User: How does an antibody grip loops that mix acidic, basic and aromatic side chains? That is the problem at this site on a pentapeptide repeat-containing protein from an unclassified Nostoc.

Target: MDRVNRDELIRRCAAGERNFAGFKLDGDLSGIDLSGADLTGNDMEEFYLASAILKRVNLVNAKLFEACLDGTDLTKADLIGADLRRARLDVANLTNADLRGARFHNTRFHKANLIGANLSGTNLGGCDF

Starting Fv: VH: QVQLQESGPGLVAPSQSLSITCTVSGFSLTEYDVNWVRQPPGKGLEWLGMIEPDGDTYYNSALKSRLSISKDNSKSQVFLKMNSLHTDDTARYYCARSRLGPMDYWGQGTTVTVSS VL: DIVLTQSPASLSASVGETVTITCRASGNIGRYLAWYQQKQGKSPQLLVYYSKILADGVPSRFSGSGSGTQYSLKINSLQPDDFGSYYCQHTYDYPYTFGGGTKLEIK

Folding the sequences together gives this model.
């Protein structure tokens, strides 16, 4: 499994690289712009992604258990099947995000923007809005 | 550059009300929270409350009945009001900016003495 | 409300020593814990947030650790400028609360 630290990830994204599925990333991705990146299935449990710019990111089946996604911009992000149990998404922008089949349990969405988000097939029990 | 500055009355009599103004620059009150924290002489920090970008407020549980926080976004000012003062309210009062929890910028604080 | 218990309340150490300060939460707050430094006569300054992330400009001899209910701040190779008071604070839920503080004094 290839590892990419935060500085290398920023450099590779600036160079136009977008495919990071299957890489092991550092746990602090706060404030980073990964818009359009492919992070399919990545293990990001307990990651700190606060204020990251993740527009149109592919997070299909991503492992985000207990991750901090506060203030993220997830506009039009693909989160199909993502594990968001116990994650925090306070004030996140999820406008037009695809959350079909995502897992929620004790997930926090305090003041998150969910306009146009697709929540089909999800269970929002125990979530805080 | 981010700055916060508190302005208060200095000396206040018991049973009166305290009003402190926090004037901010370098950031917008529509994007950041502002917290109020006090510190009695020789003692630790006590969180008093905060106001969120949308105007929602949250308060210290023990002081909630005496506290009011408000703001004027256009003037870049946040206001703390505390009623029914007693001498235990003597402290240095700080405002501090946060976004989603940690307080990254603090004012210098203003000392309020409650004495007859 | 979450109660944060800091230990020790005060401690004396020499320049060049390594010290550890602990913070215990009365309930699970995950990694939503911050550390502040307050030098005498000054405002608090953020050192660590999300239990382990150093704030901008903080030297790497500071490190935070912990999750759940137990947290530590470690200061390697103490410098004269490190003496003062240290506070933990949680940002898990309202109200926010501070620990009681740890006063670090020069020996």
């Amino acid at each position: 499994m290839d590892r990419v630290n935060r500085d290398e990830l920023i450099r590779r994204c600036a160079a136009g690289e977008r495919n990071f599925a299957g890489f092991k990333l550092d746990g602090d991705l706060s404030g980073i712009d990964l818009s359009g990146a492919d992070l399919t299935g990545n293990d990001m449990e307990e990651f700190y992604l606060a204020s990251a710019i993740l527009k149109r990111v592919n997070l299909v089946n991503a492992k985000l258990f207990e991750a901090c996604l506060d203030g993220t911009d997830l506009t039009k992000a693909d989160l199909i099947g993502a594990d968001l149990r116990r994650a925090r998404l306070d004030v996140a922008n999820l406008t037009n995000a695809d959350l079909r089949g995502a897992r929620f349990h004790n997930t926090r969405f305090h003041k998150a923007n969910l306009i146009g988000a697709n929540l089909s097939g999800t269970n929002l029990g125990g979530c805080d809005f | 550059q981010v700055q916060l500055q508190e302005s208060g009355p200095g000396l206040v009599a018991p049973s009166q009300s305290l009003s402190i103004t926090c004037t901010v620059s370098g950031f917008s009150l529509t994007e950041y929270d502002v917290n109020w924290v006090r510190q009695p002489p020789g003692k630790g920090l006590e969180w008093l409350g905060m106001i969120e970008p949308d105007g929602d407020t949250y308060y210290n549980s023990a002081l909630k009945s005496r506290l009011s926080i408000s703001k004027d976004n256009s003037k870049s000012q946040v206001f703390l009001k505390m009623n029914s003062l007693h001498t235990d309210d003597t402290a240095r009062y700080y405002c501090a900016r946060s976004r989603l929890g940690p307080m990254d910028y603090w004012g210098q604080g203003t000392t309020v003495t409650v004495s007859s | 409300d979450i109660v944060l218990t800091q230990s020790p309340a005060s401690l004396s150490a020499s320049v060049g020593e390594t010290v550890t300060i602990t913070c215990r939460a009365s309930g699970n707050i995950g990694r939503y814990l911050a550390w502040y430094q307050q030098k005498q006569g000054k405002s608090p300054q953020l050192l660590v947030y999300y239990s382990k992330i150093l704030a901008d400009g903080v030297p790497s001899r500071f490190s935070g650790s912990g999750s759940g209910t137990q947290y530590s701040l470690k200061i390697n190779s103490l410098q004269p400028d490190d003496f003062g008071s240290y506070y933990c604070q949680h940002t898990y839920d309202y109200p926010y609360t501070f620990g009681g503080g740890t006063k670090l004094e020069i020996k």

Advisor: It has to pair charges while covering nonpolar surface. All structures and outcomes here are computed predictions, untested by experiment. Binder residues carry HC or LC for heavy or light chain, unprefixed residues are the target's, and numbering is sequential along each chain.

Initially, HC E52, HC D54 and HC D56 form salt bridges with K111, and LC D93 with R108. LC Y32 lies against C68 and R88, while LC Y49 and LC Y50 cover Y48. Each mutant is compared with the parent, the best design so far.

User: What do HC D56L, HC L100V and LC D93Q do?

Advisor: Predicted binding is greatly reduced, with no reliable pose. The edits remove charge partners of K111 and R108 and shorten the side chain against D70, any of which could matter.

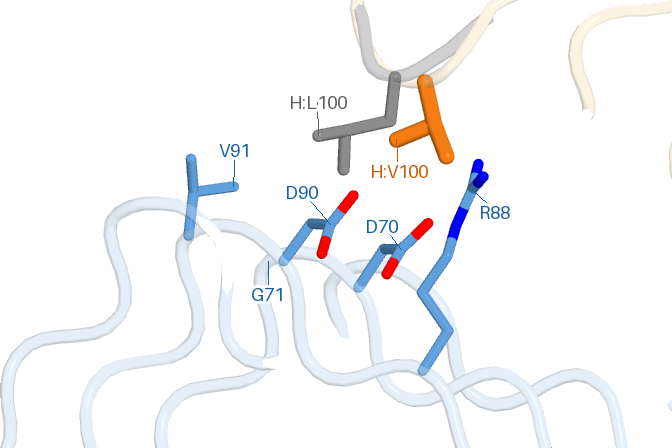
HC L100V overlaid on the parent's pose near D70, D90 and V91, with the old side chain gray, the new orange and target residues blue. In every panel, a dashed line is a polar contact in that particular model; the description keeps to bonds found in a majority of the models.

User: And LC Y49F, LC Y50D and LC Y92D?

Advisor: This mutant comes out far behind in the prediction and cannot be placed confidently. LC Y50 covers Y48 and C68 in the parent, a job that probably suits a small, charged aspartate poorly.

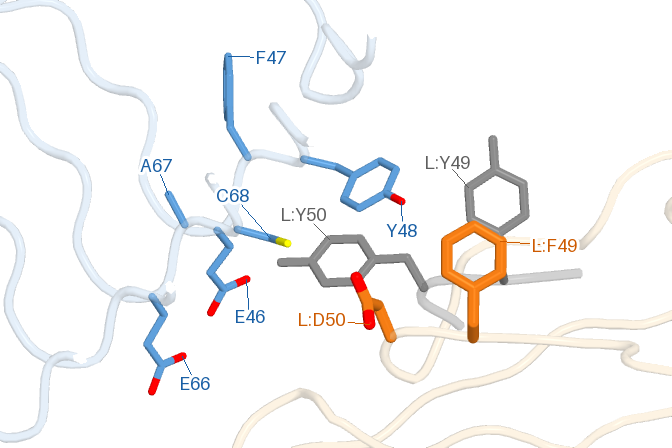
LC Y50D and LC Y49F beside E46, Y48 and C68.

User: What about LC Y32M with LC I53V?

Advisor: The predicted effect is negative. Methionine keeps R88 but loses C68, and valine keeps D28 but loses Y48. Backbone hydrogen bonds from LC T91 to R88 and LC Y92 to R108 also disappear, suggesting a looser fit.

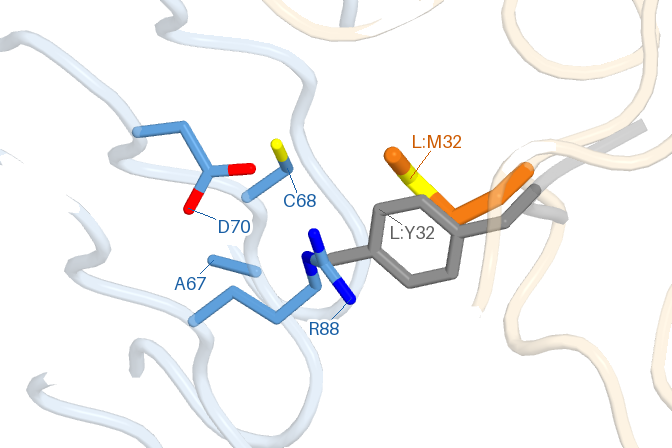
LC Y32M beside C68 and R88.

User: LC Y32F with LC Y49F?

Advisor: Predicted binding is improved, and this becomes the parent. Without their hydroxyls, LC F32 still meets C68 and R88, and LC F49 still meets Y48, so the rings apparently suffice. Hydrogen bonds appear from HC Y58 to H110 and LC N28 to R86. Neither edit can be credited alone.

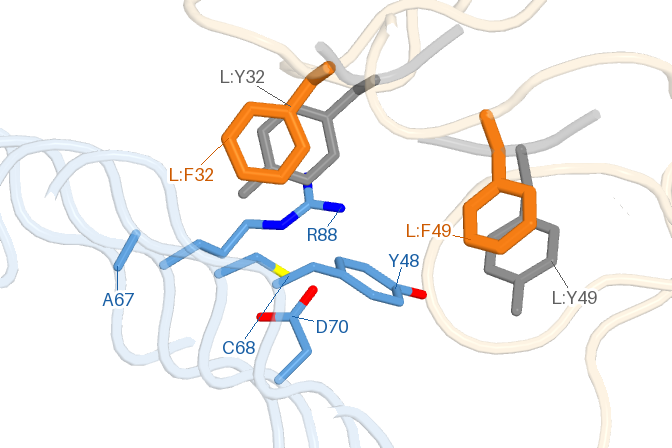
LC Y32F and LC Y49F with Y48, C68 and R88.

User: How do LC F32N, LC Y50G and LC Y92D fare?

Advisor: The predicted effect is strongly negative. Asparagine and glycine only graze the surface around Y48 and C68 that the rings covered. The aspartate gains a salt bridge to R88, seemingly too little compensation.

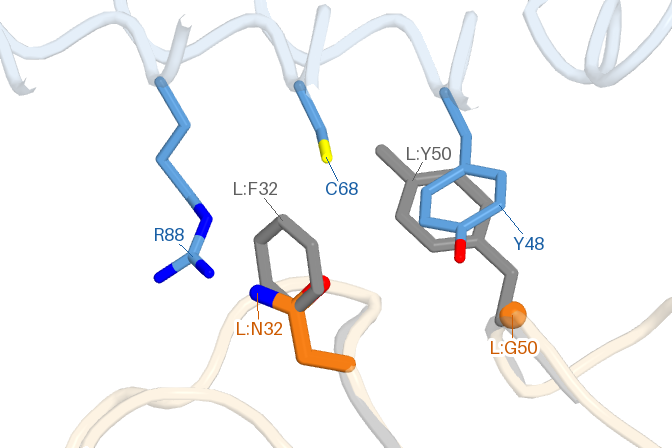
LC Y50G and LC F32N near Y48, C68 and R88, with the parent overlaid on the new pose.

User: LC R31I, LC F49Y and LC D93Y?

Advisor: Predicted binding is sharply reduced, and the pose is uncertain. In the parent, LC R31 hydrogen-bonds to the E46 backbone and LC D93 pairs with R108, so losing these polar side chains may be the cost.

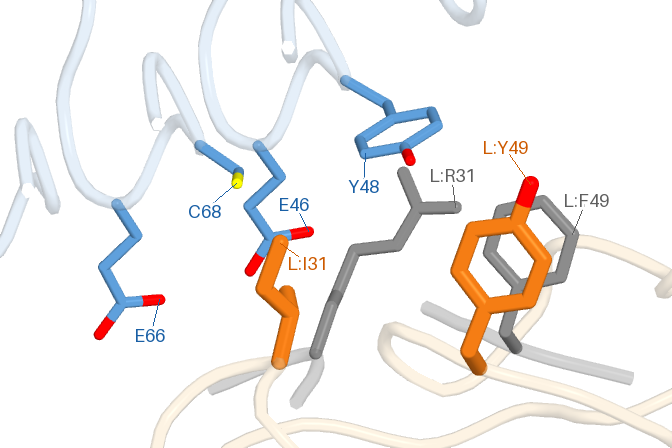
LC R31I and LC F49Y near E46 and Y48.

User: What happens with LC F49Y, LC Y50E and LC Y92I?

Advisor: They come out far behind in the prediction, without a dependable pose. Glutamate replaces a ring beside E46 and E66, where repulsion is plausible, and isoleucine cannot reproduce the side-chain hydrogen bond from LC Y92 to R86.

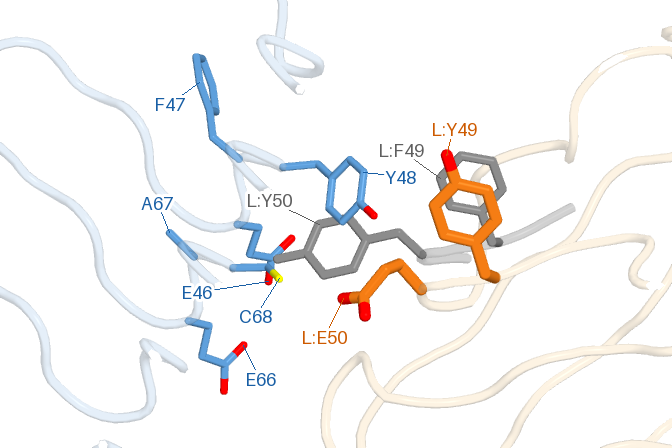
LC Y50E and LC F49Y near E46, Y48 and E66.

User: HC E31S with LC F32Y?

Advisor: The predicted effect is positive, and both edits carry forward. HC position 31 has no lasting target contact before or after, and the restored tyrosine meets C68 and R88 as phenylalanine does. LC R31 gains a salt bridge to E46, but HC Y58 and LC N28 lose their hydrogen bonds, so the contacts do not clearly explain the gain.

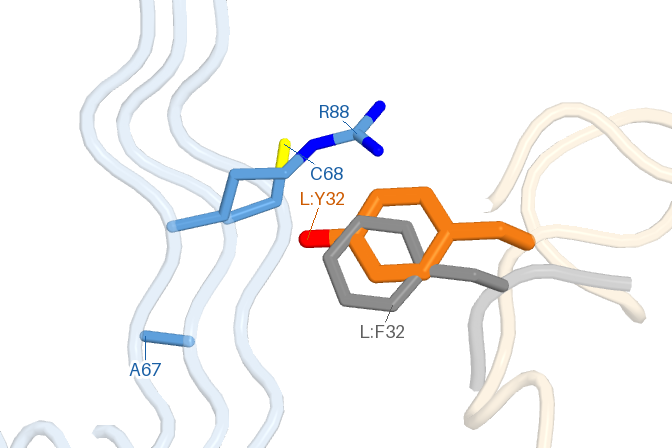
LC F32Y beside A67, C68 and R88.

User: And HC D56N with HC Y58F?

Advisor: Predicted binding is greatly reduced. Asparagine gives up the salt bridge to K111, while phenylalanine loses only a glancing contact with it. The missing charge is the likelier cause.

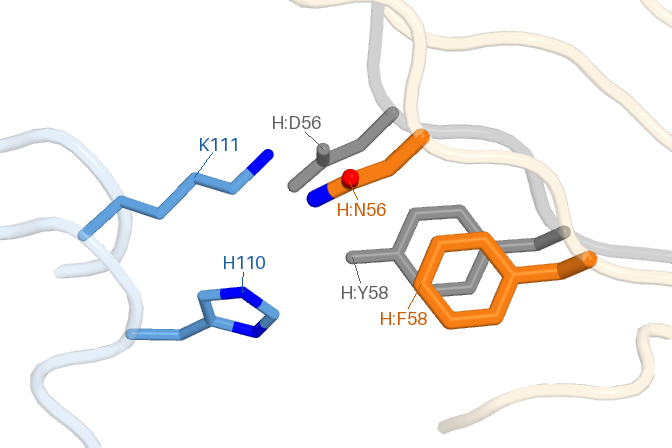
HC D56N and HC Y58F near H110 and K111.

User: HC D54E with LC Y32S?

Advisor: This pair falls far behind in the prediction. Glutamate preserves the K111 salt bridge, but serine trades packing against C68 and R88 for a hydrogen bond to R88. LC Y50 also loses its hold on E46, suggesting that the missing ring supports its neighbour.

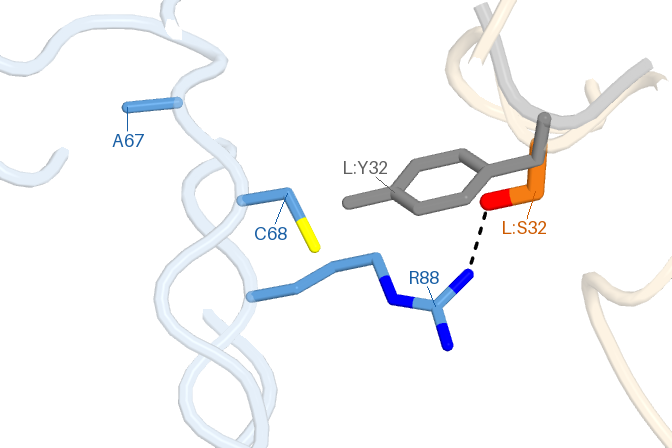
LC Y32S beside C68 and R88.

User: What about HC D56H and LC Y32K?

Advisor: The predicted effect is strongly negative, and no convincing pose emerges. An acid facing K111 is removed and a positive charge replaces the ring beside R88, both plausibly unfavorable.

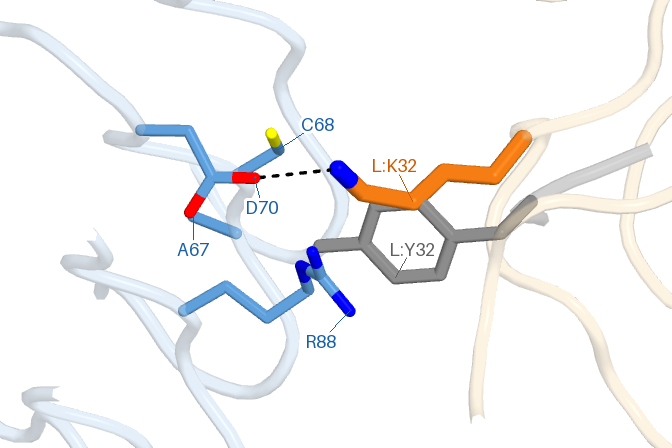
LC Y32K near C68, D70 and R88.

User: LC R31H, LC Y50N and LC I53H?

Advisor: Predicted binding is much reduced, leaving the placement unresolved. The parent's salt bridge to E46 and its packing around D28, Y48 and C68 are probably disturbed together.

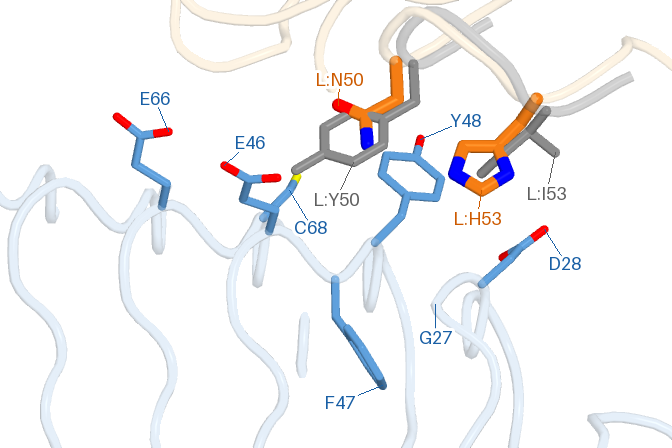
LC Y50N and LC I53H near D28, Y48 and C68.

User: LC R31A, LC Y50N and LC D93P?

Advisor: The mutant comes out far behind in the prediction, with no trustworthy pose. It removes charge partners of E46 and R108 along with a ring against Y48, and proline may distort its loop.

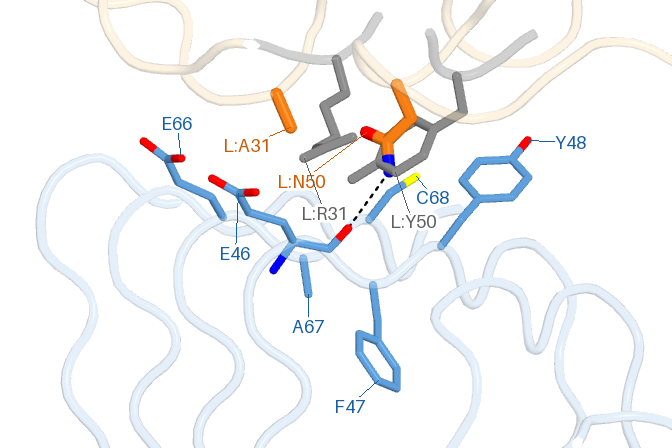
LC Y50N and LC R31A near E46, Y48 and C68.

User: How about HC L100R, HC M103L and LC Y50F?

Advisor: This one comes out ahead in the prediction and becomes the parent. Arginine keeps leucine's packing against D70 and V91, adding a salt bridge to D90 and a backbone hydrogen bond to R88, despite the nearby positive R108 and K111. LC F50 still covers Y48 and C68 but loses the contacts with E46 and F47. HC position 103 makes no persistent contact either way. The D90 pairing may drive the gain, but no mutant isolates it.

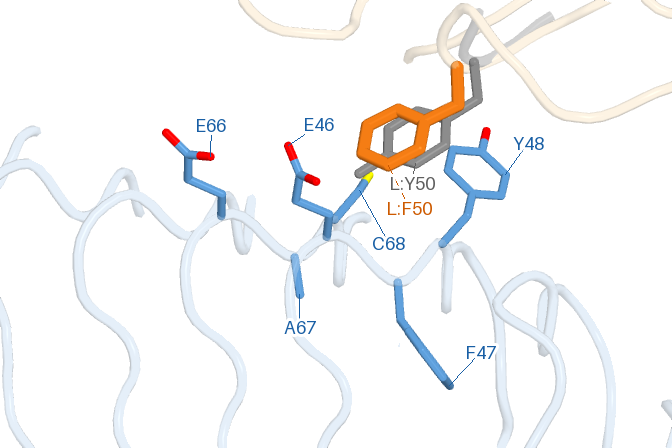
LC Y50F beside E46, F47, Y48 and C68.

User: LC R31Q, LC Y32W and LC T91L?

Advisor: Predicted binding is reduced. Tryptophan retains the packing and leucine the backbone bond to R88, but glutamine offers E46 a hydrogen bond without a salt bridge. HC R99 loses S51 and HC R100 its bond to R88, losses that new contacts between LC N28 and R86 apparently cannot offset.

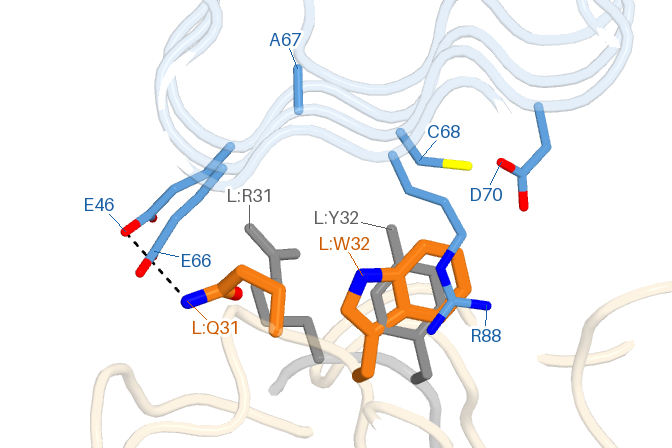
LC Y32W and LC R31Q near E46, C68 and R88.

User: HC R99D, LC F49Y and LC F50Y?

Advisor: The predicted effect is strongly negative, with no settled pose. Both tyrosines are tolerated in the starting design, so suspicion falls on replacing HC R99, which hydrogen-bonds to and rests against S51.

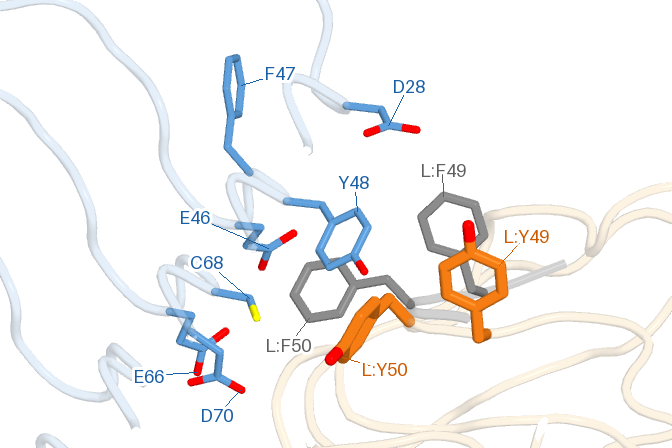
LC F50Y and LC F49Y near E46, Y48 and C68.

User: And HC Y58L, HC R100K and LC Y32R?

Advisor: Predicted binding is greatly reduced, and the pose is unreliable. Arginine in place of LC Y32 may repel R88, and lysine may not reproduce the fit of HC R100 against D70, D90 and V91.

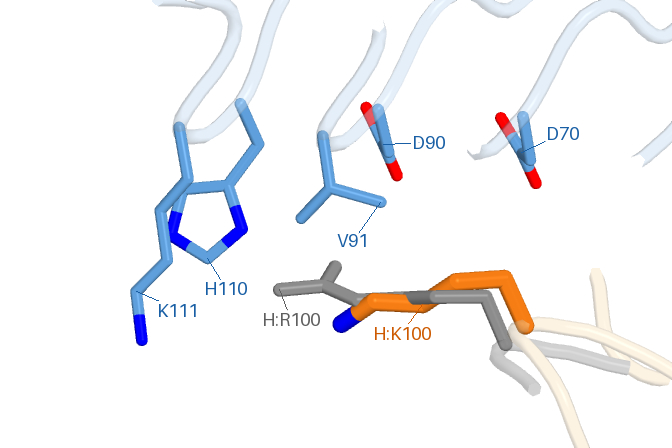
HC R100K near D70, D90 and V91.

User: Which design is best overall?

Advisor: The one carrying HC E31S, HC L100R, HC M103L, LC Y49F and LC Y50F. It comes out far ahead of the start in the prediction, with a confidently modelled interface.

Final Fv: VH: QVQLQESGPGLVAPSQSLSITCTVSGFSLTSYDVNWVRQPPGKGLEWLGMIEPDGDTYYNSALKSRLSISKDNSKSQVFLKMNSLHTDDTARYYCARSRRGPLDYWGQGTTVTVSS VL: DIVLTQSPASLSASVGETVTITCRASGNIGRYLAWYQQKQGKSPQLLVFFSKILADGVPSRFSGSGSGTQYSLKINSLQPDDFGSYYCQHTYDYPYTFGGGTKLEIK

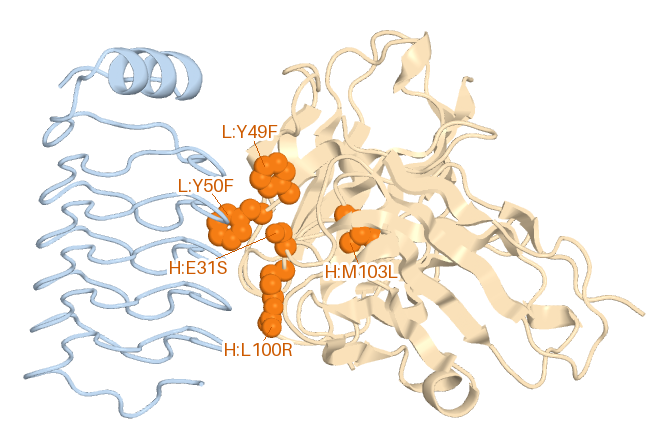
The final complex, with the target pale blue, the binder pale orange and side chains that differ from the start as orange spheres.

User: So what does this target want from a binder?

Advisor: The predictions favor acids at HC positions 52, 54 and 56 around K111, with arginines at HC 100 for D90, HC 99 for S51 and LC 31 for E46. They favor phenylalanine or tyrosine at LC positions 32, 49 and 50 over Y48, C68 and R88, flanked by LC I53, while the backbone of LC T91 and LC Y92 holds R88 and R108.

They disfavor small or charged replacements for the rings at LC 32 and LC 50, and removing the charge at HC 56. Because the edits come in groups, each single-position preference remains an inference.